The surface in question is an exposed edge of a β-sheet near the start of the target chain, together with the neighbouring strands and a loop beside them. The target is the CRISPR-associated endonuclease Cas1 from Legionella pneumophila, possibly one domain of it; Cas1 helps bacteria store fragments of invading DNA as CRISPR memory. The binder is a 70-residue miniprotein. Every structure and every binding outcome here was computed, and none was measured.

Target sequence: MKHLTLSEQGSSCKLQGERILVFNKDHMVFEGTLNRLKTISIAKQGVTLTSNLLVACAMRGIQIFILDYSGKAVCSLQGGLHRTAKVRENQFKYIYTKEASNMAARFILAKIKNQSAVLKYFAKAKNRPENEKIILHTASQKIAGIVSNITETNWIKLQDWRFTLLGFEGSAAKIYPRNFKMLSF

Starting binder sequence: MVVEHDDDDILASSIEGNELILNFKDGTVRARLDDGRLRILGNVSEEHRLIALLYYAMHPEVVEELAARQ

In the starting model, the binder's first strand paired with the target's first strand: binder M1, V3, H5 and D7 made backbone hydrogen bonds to target S7, T5, H3 and M1. Between them, binder V2 and E4 lay against target F30, and D6 formed a salt bridge with target K2. The binder's helix supplied the other half of the interface, with L50, L53, L54, A57 and M58 resting on target residues that included T5, G71, H3 and F65. Each design below was compared with the running best, which at first was this starting binder.

The first design carried H5Y in the pairing strand and M58A on the helix. For this variant, predicted affinity for the target fell far below the running best, so the start was kept. H5 had paired with target H3 through its backbone and also covered it with its side chain, while M58 had covered target H3, K38, T39 and F65. No trustworthy placement emerged for the variant, so its new contacts are unknown. Alanine is much smaller than methionine, and lost cover over that patch may have contributed.

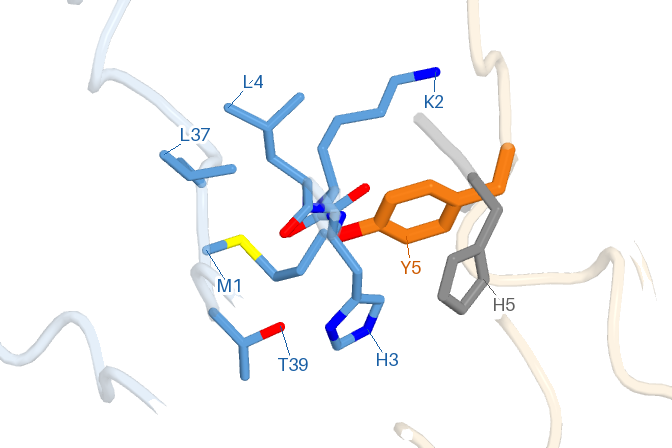
H5Y laid onto the earlier design's pose, with the old side chain gray, the new one orange, and target residues M1, K2, H3, L4, L37 and T39 blue. Here and below, any dashes link polar atoms that lie close in one sampled model; the text goes by what most predictions agree on, which may be fewer bonds.

V3E and D6Q, both in the first strand, came next. With them in place, the binder plausibly bound the target much worse, by prediction, and the running best did not change. V3 had paired with target T5 through its backbone; D6 had held target K2 by charge. Glutamine is neutral and cannot keep a salt bridge, which probably hurt, though V3E changed at the same time and the modelled binder found no dependable position.

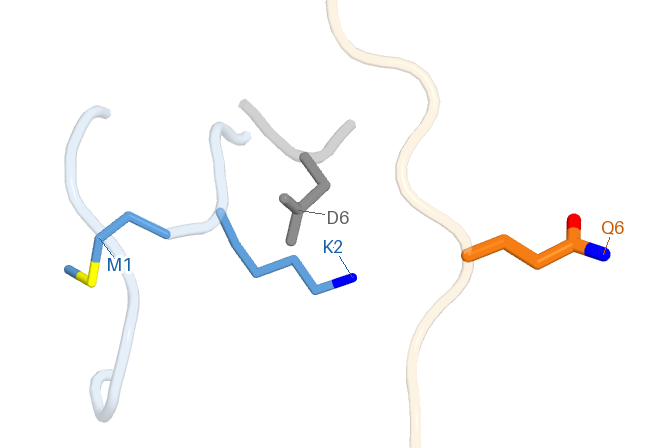
D6Q laid onto the earlier design's pose, with target residues M1 and K2.

The following design combined V3I, in the same strand, with L53K on the helix. The predicted binding call was heavily weakened relative to the running best, and the start stayed in place. Binder L53 had rested on target G71, and V3 had paired with target T5. Isoleucine is close to valine in character, so the exchange of a greasy leucine for a charged lysine looks the likelier problem, but the two were never separated and the model gave no reliable contacts.

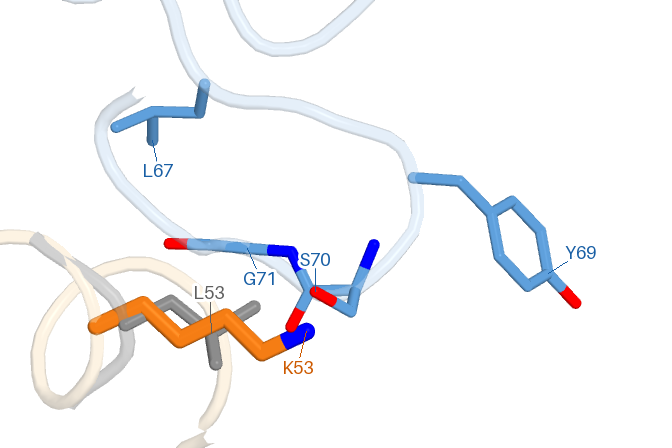
L53K beside target residues L67, Y69, S70 and G71.

H5Y appeared again, this time with N43Q in a binder loop. There was reason to expect much weaker binding to the target, on the computed evidence, and the design was set aside. N43 had made no steady contact with the target, whereas H5 had both paired with and covered target H3. The prediction offered no settled arrangement for Y5, so the contacts do not explain the size of the drop.

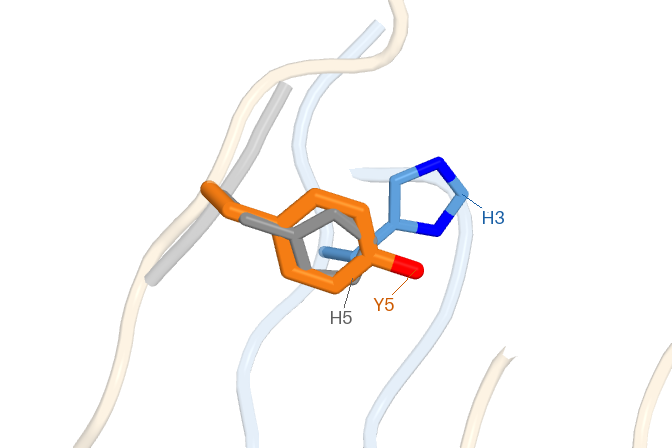
H5Y beside target residue H3.

R37E, in the binder's last strand, was then joined to L53F on the helix. For this variant, predicted affinity fell relative to the running best, and the start was retained. R37 had only grazed target Y69, S70 and K72, and L53 had rested on target G71. R37E puts a negative charge near target K72, which should not itself repel a lysine, so charge offers no ready explanation. The modelled pose was too uncertain to show what F53 did.

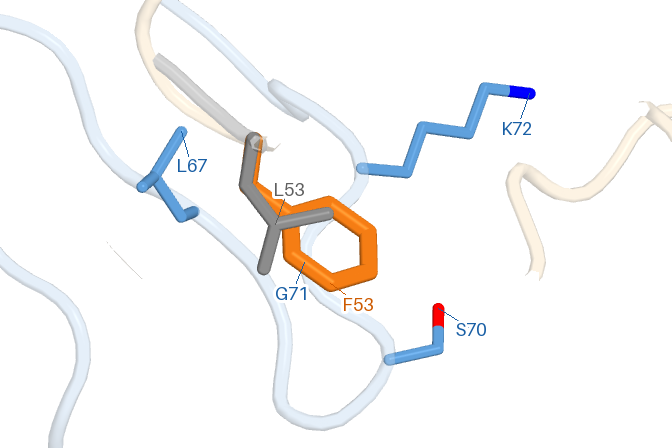
L53F laid onto the earlier design's pose, with target residues L67, S70, G71 and K72.

The next design held E4Y in the first strand and S14R in the second. With both in place, the binder plausibly bound the target better, by prediction, and it became the running best. E4 had lain against target K2 and F30; Y4 kept both and added target L4. R14, where serine had touched nothing steadily, now met target T153 and W155, and its neighbours S13 and I15 gained backbone hydrogen bonds to target K157 and N154. Tyrosine's larger aromatic side chain probably suited the greasy part of this patch, but the share owed to each mutation is unknown.

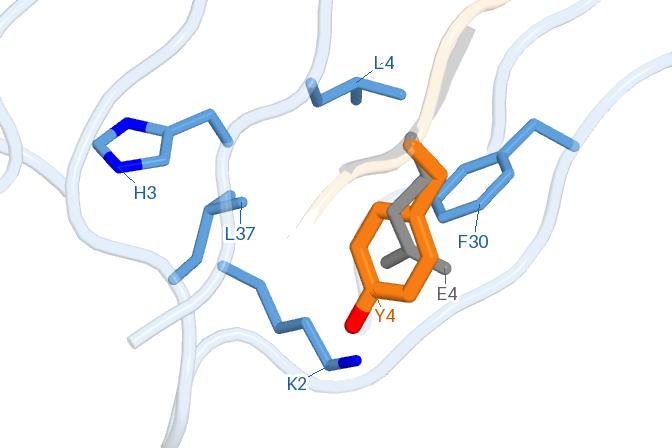
E4Y, with the old binder laid onto the new pose, beside target residues K2, H3, L4, F30 and L37.

On that background came H5Y, L53W, L54N and Y56H together. The predicted binding call was improved relative to the running best, and all four mutations were carried forward. Y5 kept both the backbone pairing and the side-chain cover of target H3. W53 reached target L67 and S70 as well as G71, while N54 gave up L54's contacts with target H3 and F65 for hydrogen bonds to T39 and S41. H56, like Y56, only grazed target G71. The binder shifted, losing the S13 and I15 backbone bonds. A polar side chain beside target T39 and S41 is a reasonable match, though no single change can claim the gain.

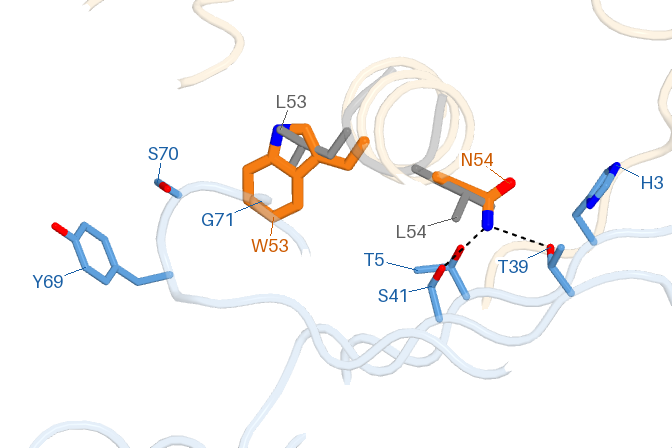
L54N and L53W beside target residues H3, T5, T39, S41, Y69, S70 and G71.

Y5S, D6T, L50E and M58F were introduced together next. There was reason to expect far weaker binding to the target, on the model's evidence, and the running best stood. The mutations struck at the H3 contact, the K2 salt bridge, L50's cover of target T5 and S7, and M58's cover of H3, T39 and F65. Threonine carries no charge to answer K2, one likely cost among several. The variant's own contacts could not be read with confidence.

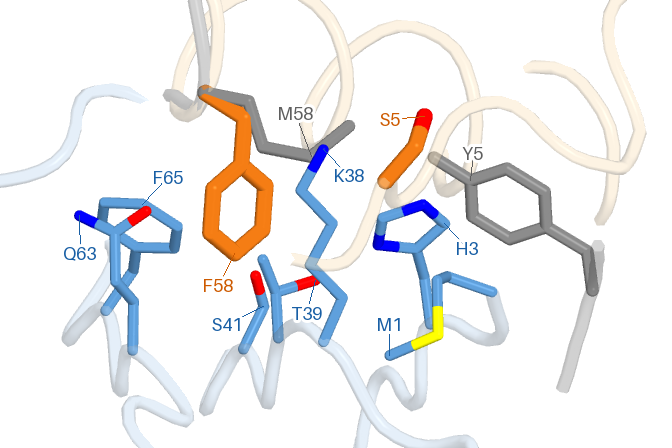
M58F and Y5S laid onto the earlier design's pose, with target residues M1, H3, K38, T39, S41, Q63 and F65.

A57G and M58L, adjacent on the helix, made up the following design. For this variant, predicted affinity fell relative to the running best, which was kept. G57 lost A57's packing against target F65 and instead made a backbone hydrogen bond to G71; L58 kept T39 and F65 but lost H3. The pose moved: N54 gained a bond to target T5, while W53 exchanged L67 for Y69 and L50 lost T5. Glycine has no side chain to cover F65, a probable part of the loss.

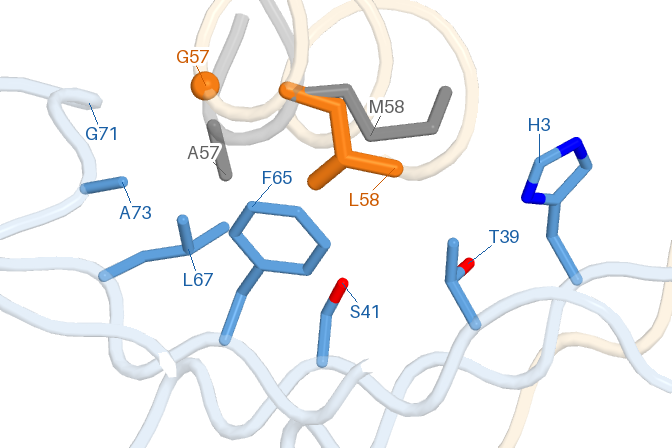
M58L and A57G, with the old binder laid onto the new pose, beside target residues H3, T39, S41, F65, L67, G71 and A73.

The same two positions then changed to A57L and M58A. With this pair, the binder plausibly bound the target better, by prediction, and it became the running best. L57 covered target F65, L67 and A73, where A57 had reached only F65. A58 merely grazed the H3, T39 and F65 patch that M58 had covered. N54 also gained a hydrogen bond to target H3 and packed against it. A larger greasy side chain at 57 suits these greasy neighbours and may have outweighed the loss at 58.

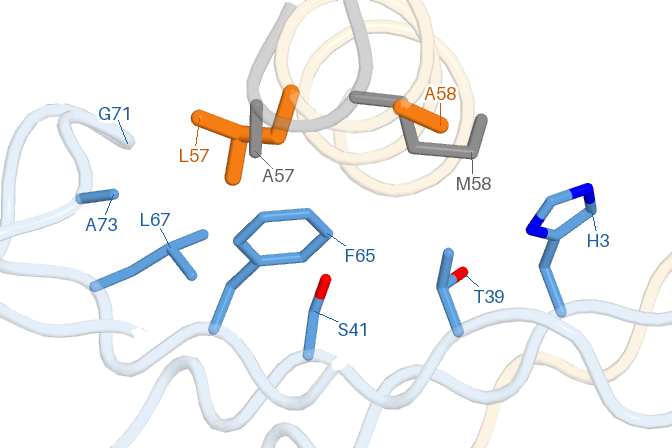
A57L and M58A beside target residues H3, T39, S41, F65, L67, G71 and A73.

Y4S and W53H were tried together on that binder. The predicted binding call was heavily weakened relative to the running best, which did not change. S4 kept target F30 but lost K2 and L4; H53 kept G71 but lost L67 and S70. N54's bond to target H3 disappeared too, while R37 gained contact with S70. Both replacements are smaller than the aromatic residues they displaced, which fits the lost cover.

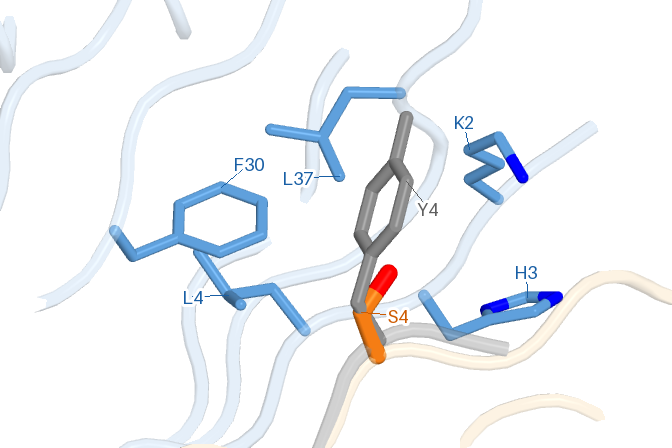
Y4S beside target residues K2, H3, L4, F30 and L37.

Y4M was next paired with N54E. There was reason to expect much weaker binding to the target, according to the prediction, and the design was dropped. M4 still covered target K2, L4 and F30. E54 kept hydrogen bonds to target H3 and T39 but lost the one to S41, and V2 lost V29. A negative charge in place of neutral asparagine may have been costly here, yet the modest change in contacts does not account for so large a fall.

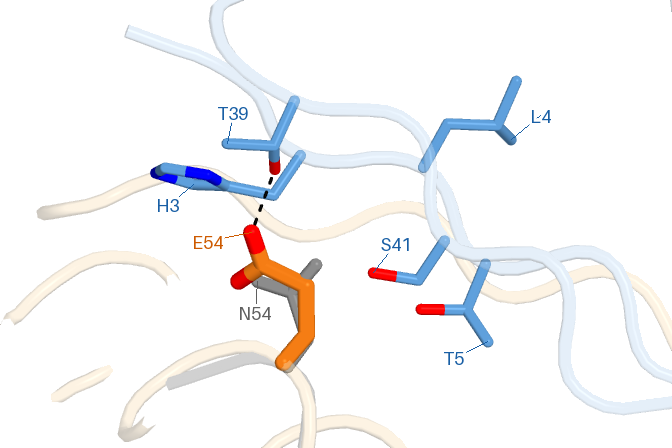
N54E beside target residues H3, L4, T5, T39 and S41.

The following design changed Y5I in the strand and A58G on the helix. For this variant, predicted affinity fell far below the running best, which remained in place. Y5 had paired with and covered target H3; A58 had made only slight contact. Isoleucine lacks tyrosine's aromatic ring, and glycine can loosen a helix, so either could have contributed. No believable pose was available to decide between them.

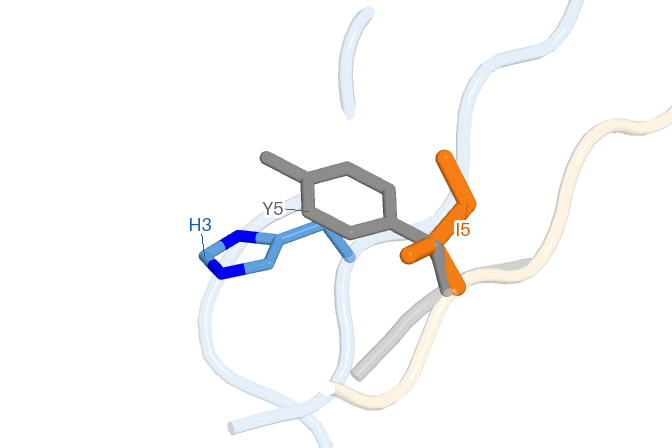
Y5I beside target residue H3.

Y5M, R37Y, L50F and L57M were then made together. With these in place, the binder plausibly bound the target much worse, by prediction, and the running best was kept. Before the change, Y5 covered target H3, L50 covered T5 and S7, and L57 covered F65, L67 and A73, with R37 only grazing S70 and K72. All four replacements are greasy or aromatic, so greasiness alone was evidently not enough. Without a clear pose, the contacts cannot say which mutation mattered.

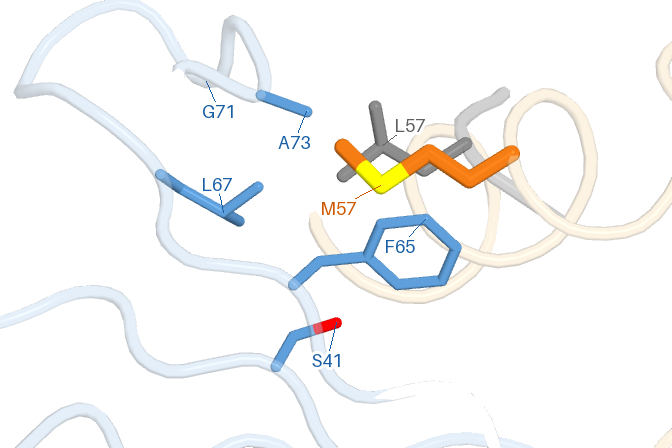
L57M beside target residues S41, F65, L67, G71 and A73.

L38Y, in the binder's last strand, was combined with N54D on the helix. The predicted binding call was weakened relative to the running best, and neither mutation was adopted. Y38 lost L38's slight touch on target S70. D54 kept the hydrogen bonds to target H3, T39 and S41 but no longer packed against H3. Aspartate is close to asparagine in size but negatively charged, and that charge may be unwelcome here, though L38Y clouds the comparison.

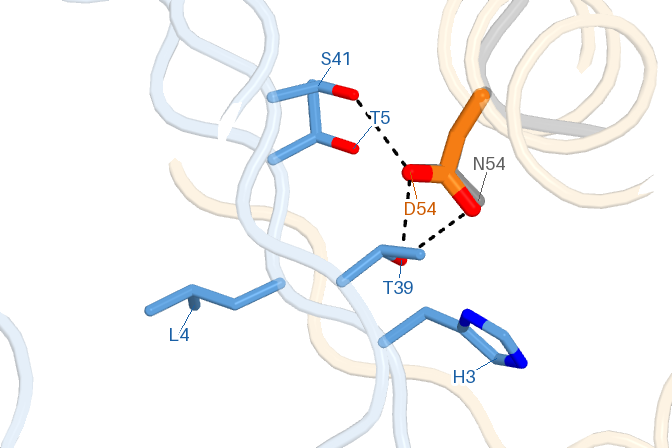
N54D beside target residues H3, L4, T5, T39 and S41.

The overall best was therefore the binder with E4Y, S14R, H5Y, L53W, L54N, Y56H, A57L and M58A, predicted to bind far better than the start.

Final binder sequence: MVVYYDDDDILASRIEGNELILNFKDGTVRARLDDGRLRILGNVSEEHRLIAWNYHLAHPEVVEELAARQ

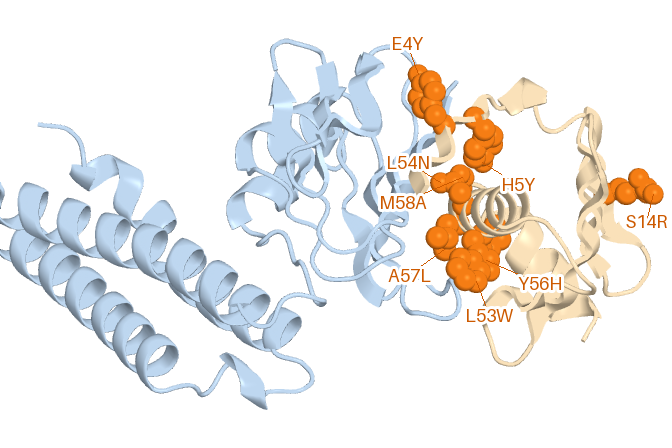
The whole final complex, with the target pale blue, the binder pale orange, and side chains that differ from the start shown as orange spheres.

What the predictions favor on this target is a binder strand paired along target M1 to S7, backed by a helix over the neighbouring strands and loop. Binder position 4 favors tyrosine against target K2, L4 and F30; serine and methionine appeared only in designs that fell far behind. Position 5 accepted tyrosine over target H3 in one combination but not in two earlier ones, so its value depends on context or partners. D6 is best left acidic to answer target K2, since both designs that neutralized it did much worse, albeit alongside other changes.

On the helix, position 53 favors a broad aromatic tryptophan over target L67, S70 and G71; lysine, phenylalanine and histidine all came with losses. Position 54 favors neutral, polar asparagine near target H3, T39 and S41, and acidic replacements are best avoided. Position 57 wants leucine against target F65, L67 and A73, rather than glycine or, less certainly, methionine. Alanine at 58 worked beside L57, but had failed earlier beside H5Y, so the two helix positions are best considered together. L50, covering target T5 and S7, is safest left alone: glutamate and phenylalanine there appeared only in crowded designs that fared far worse.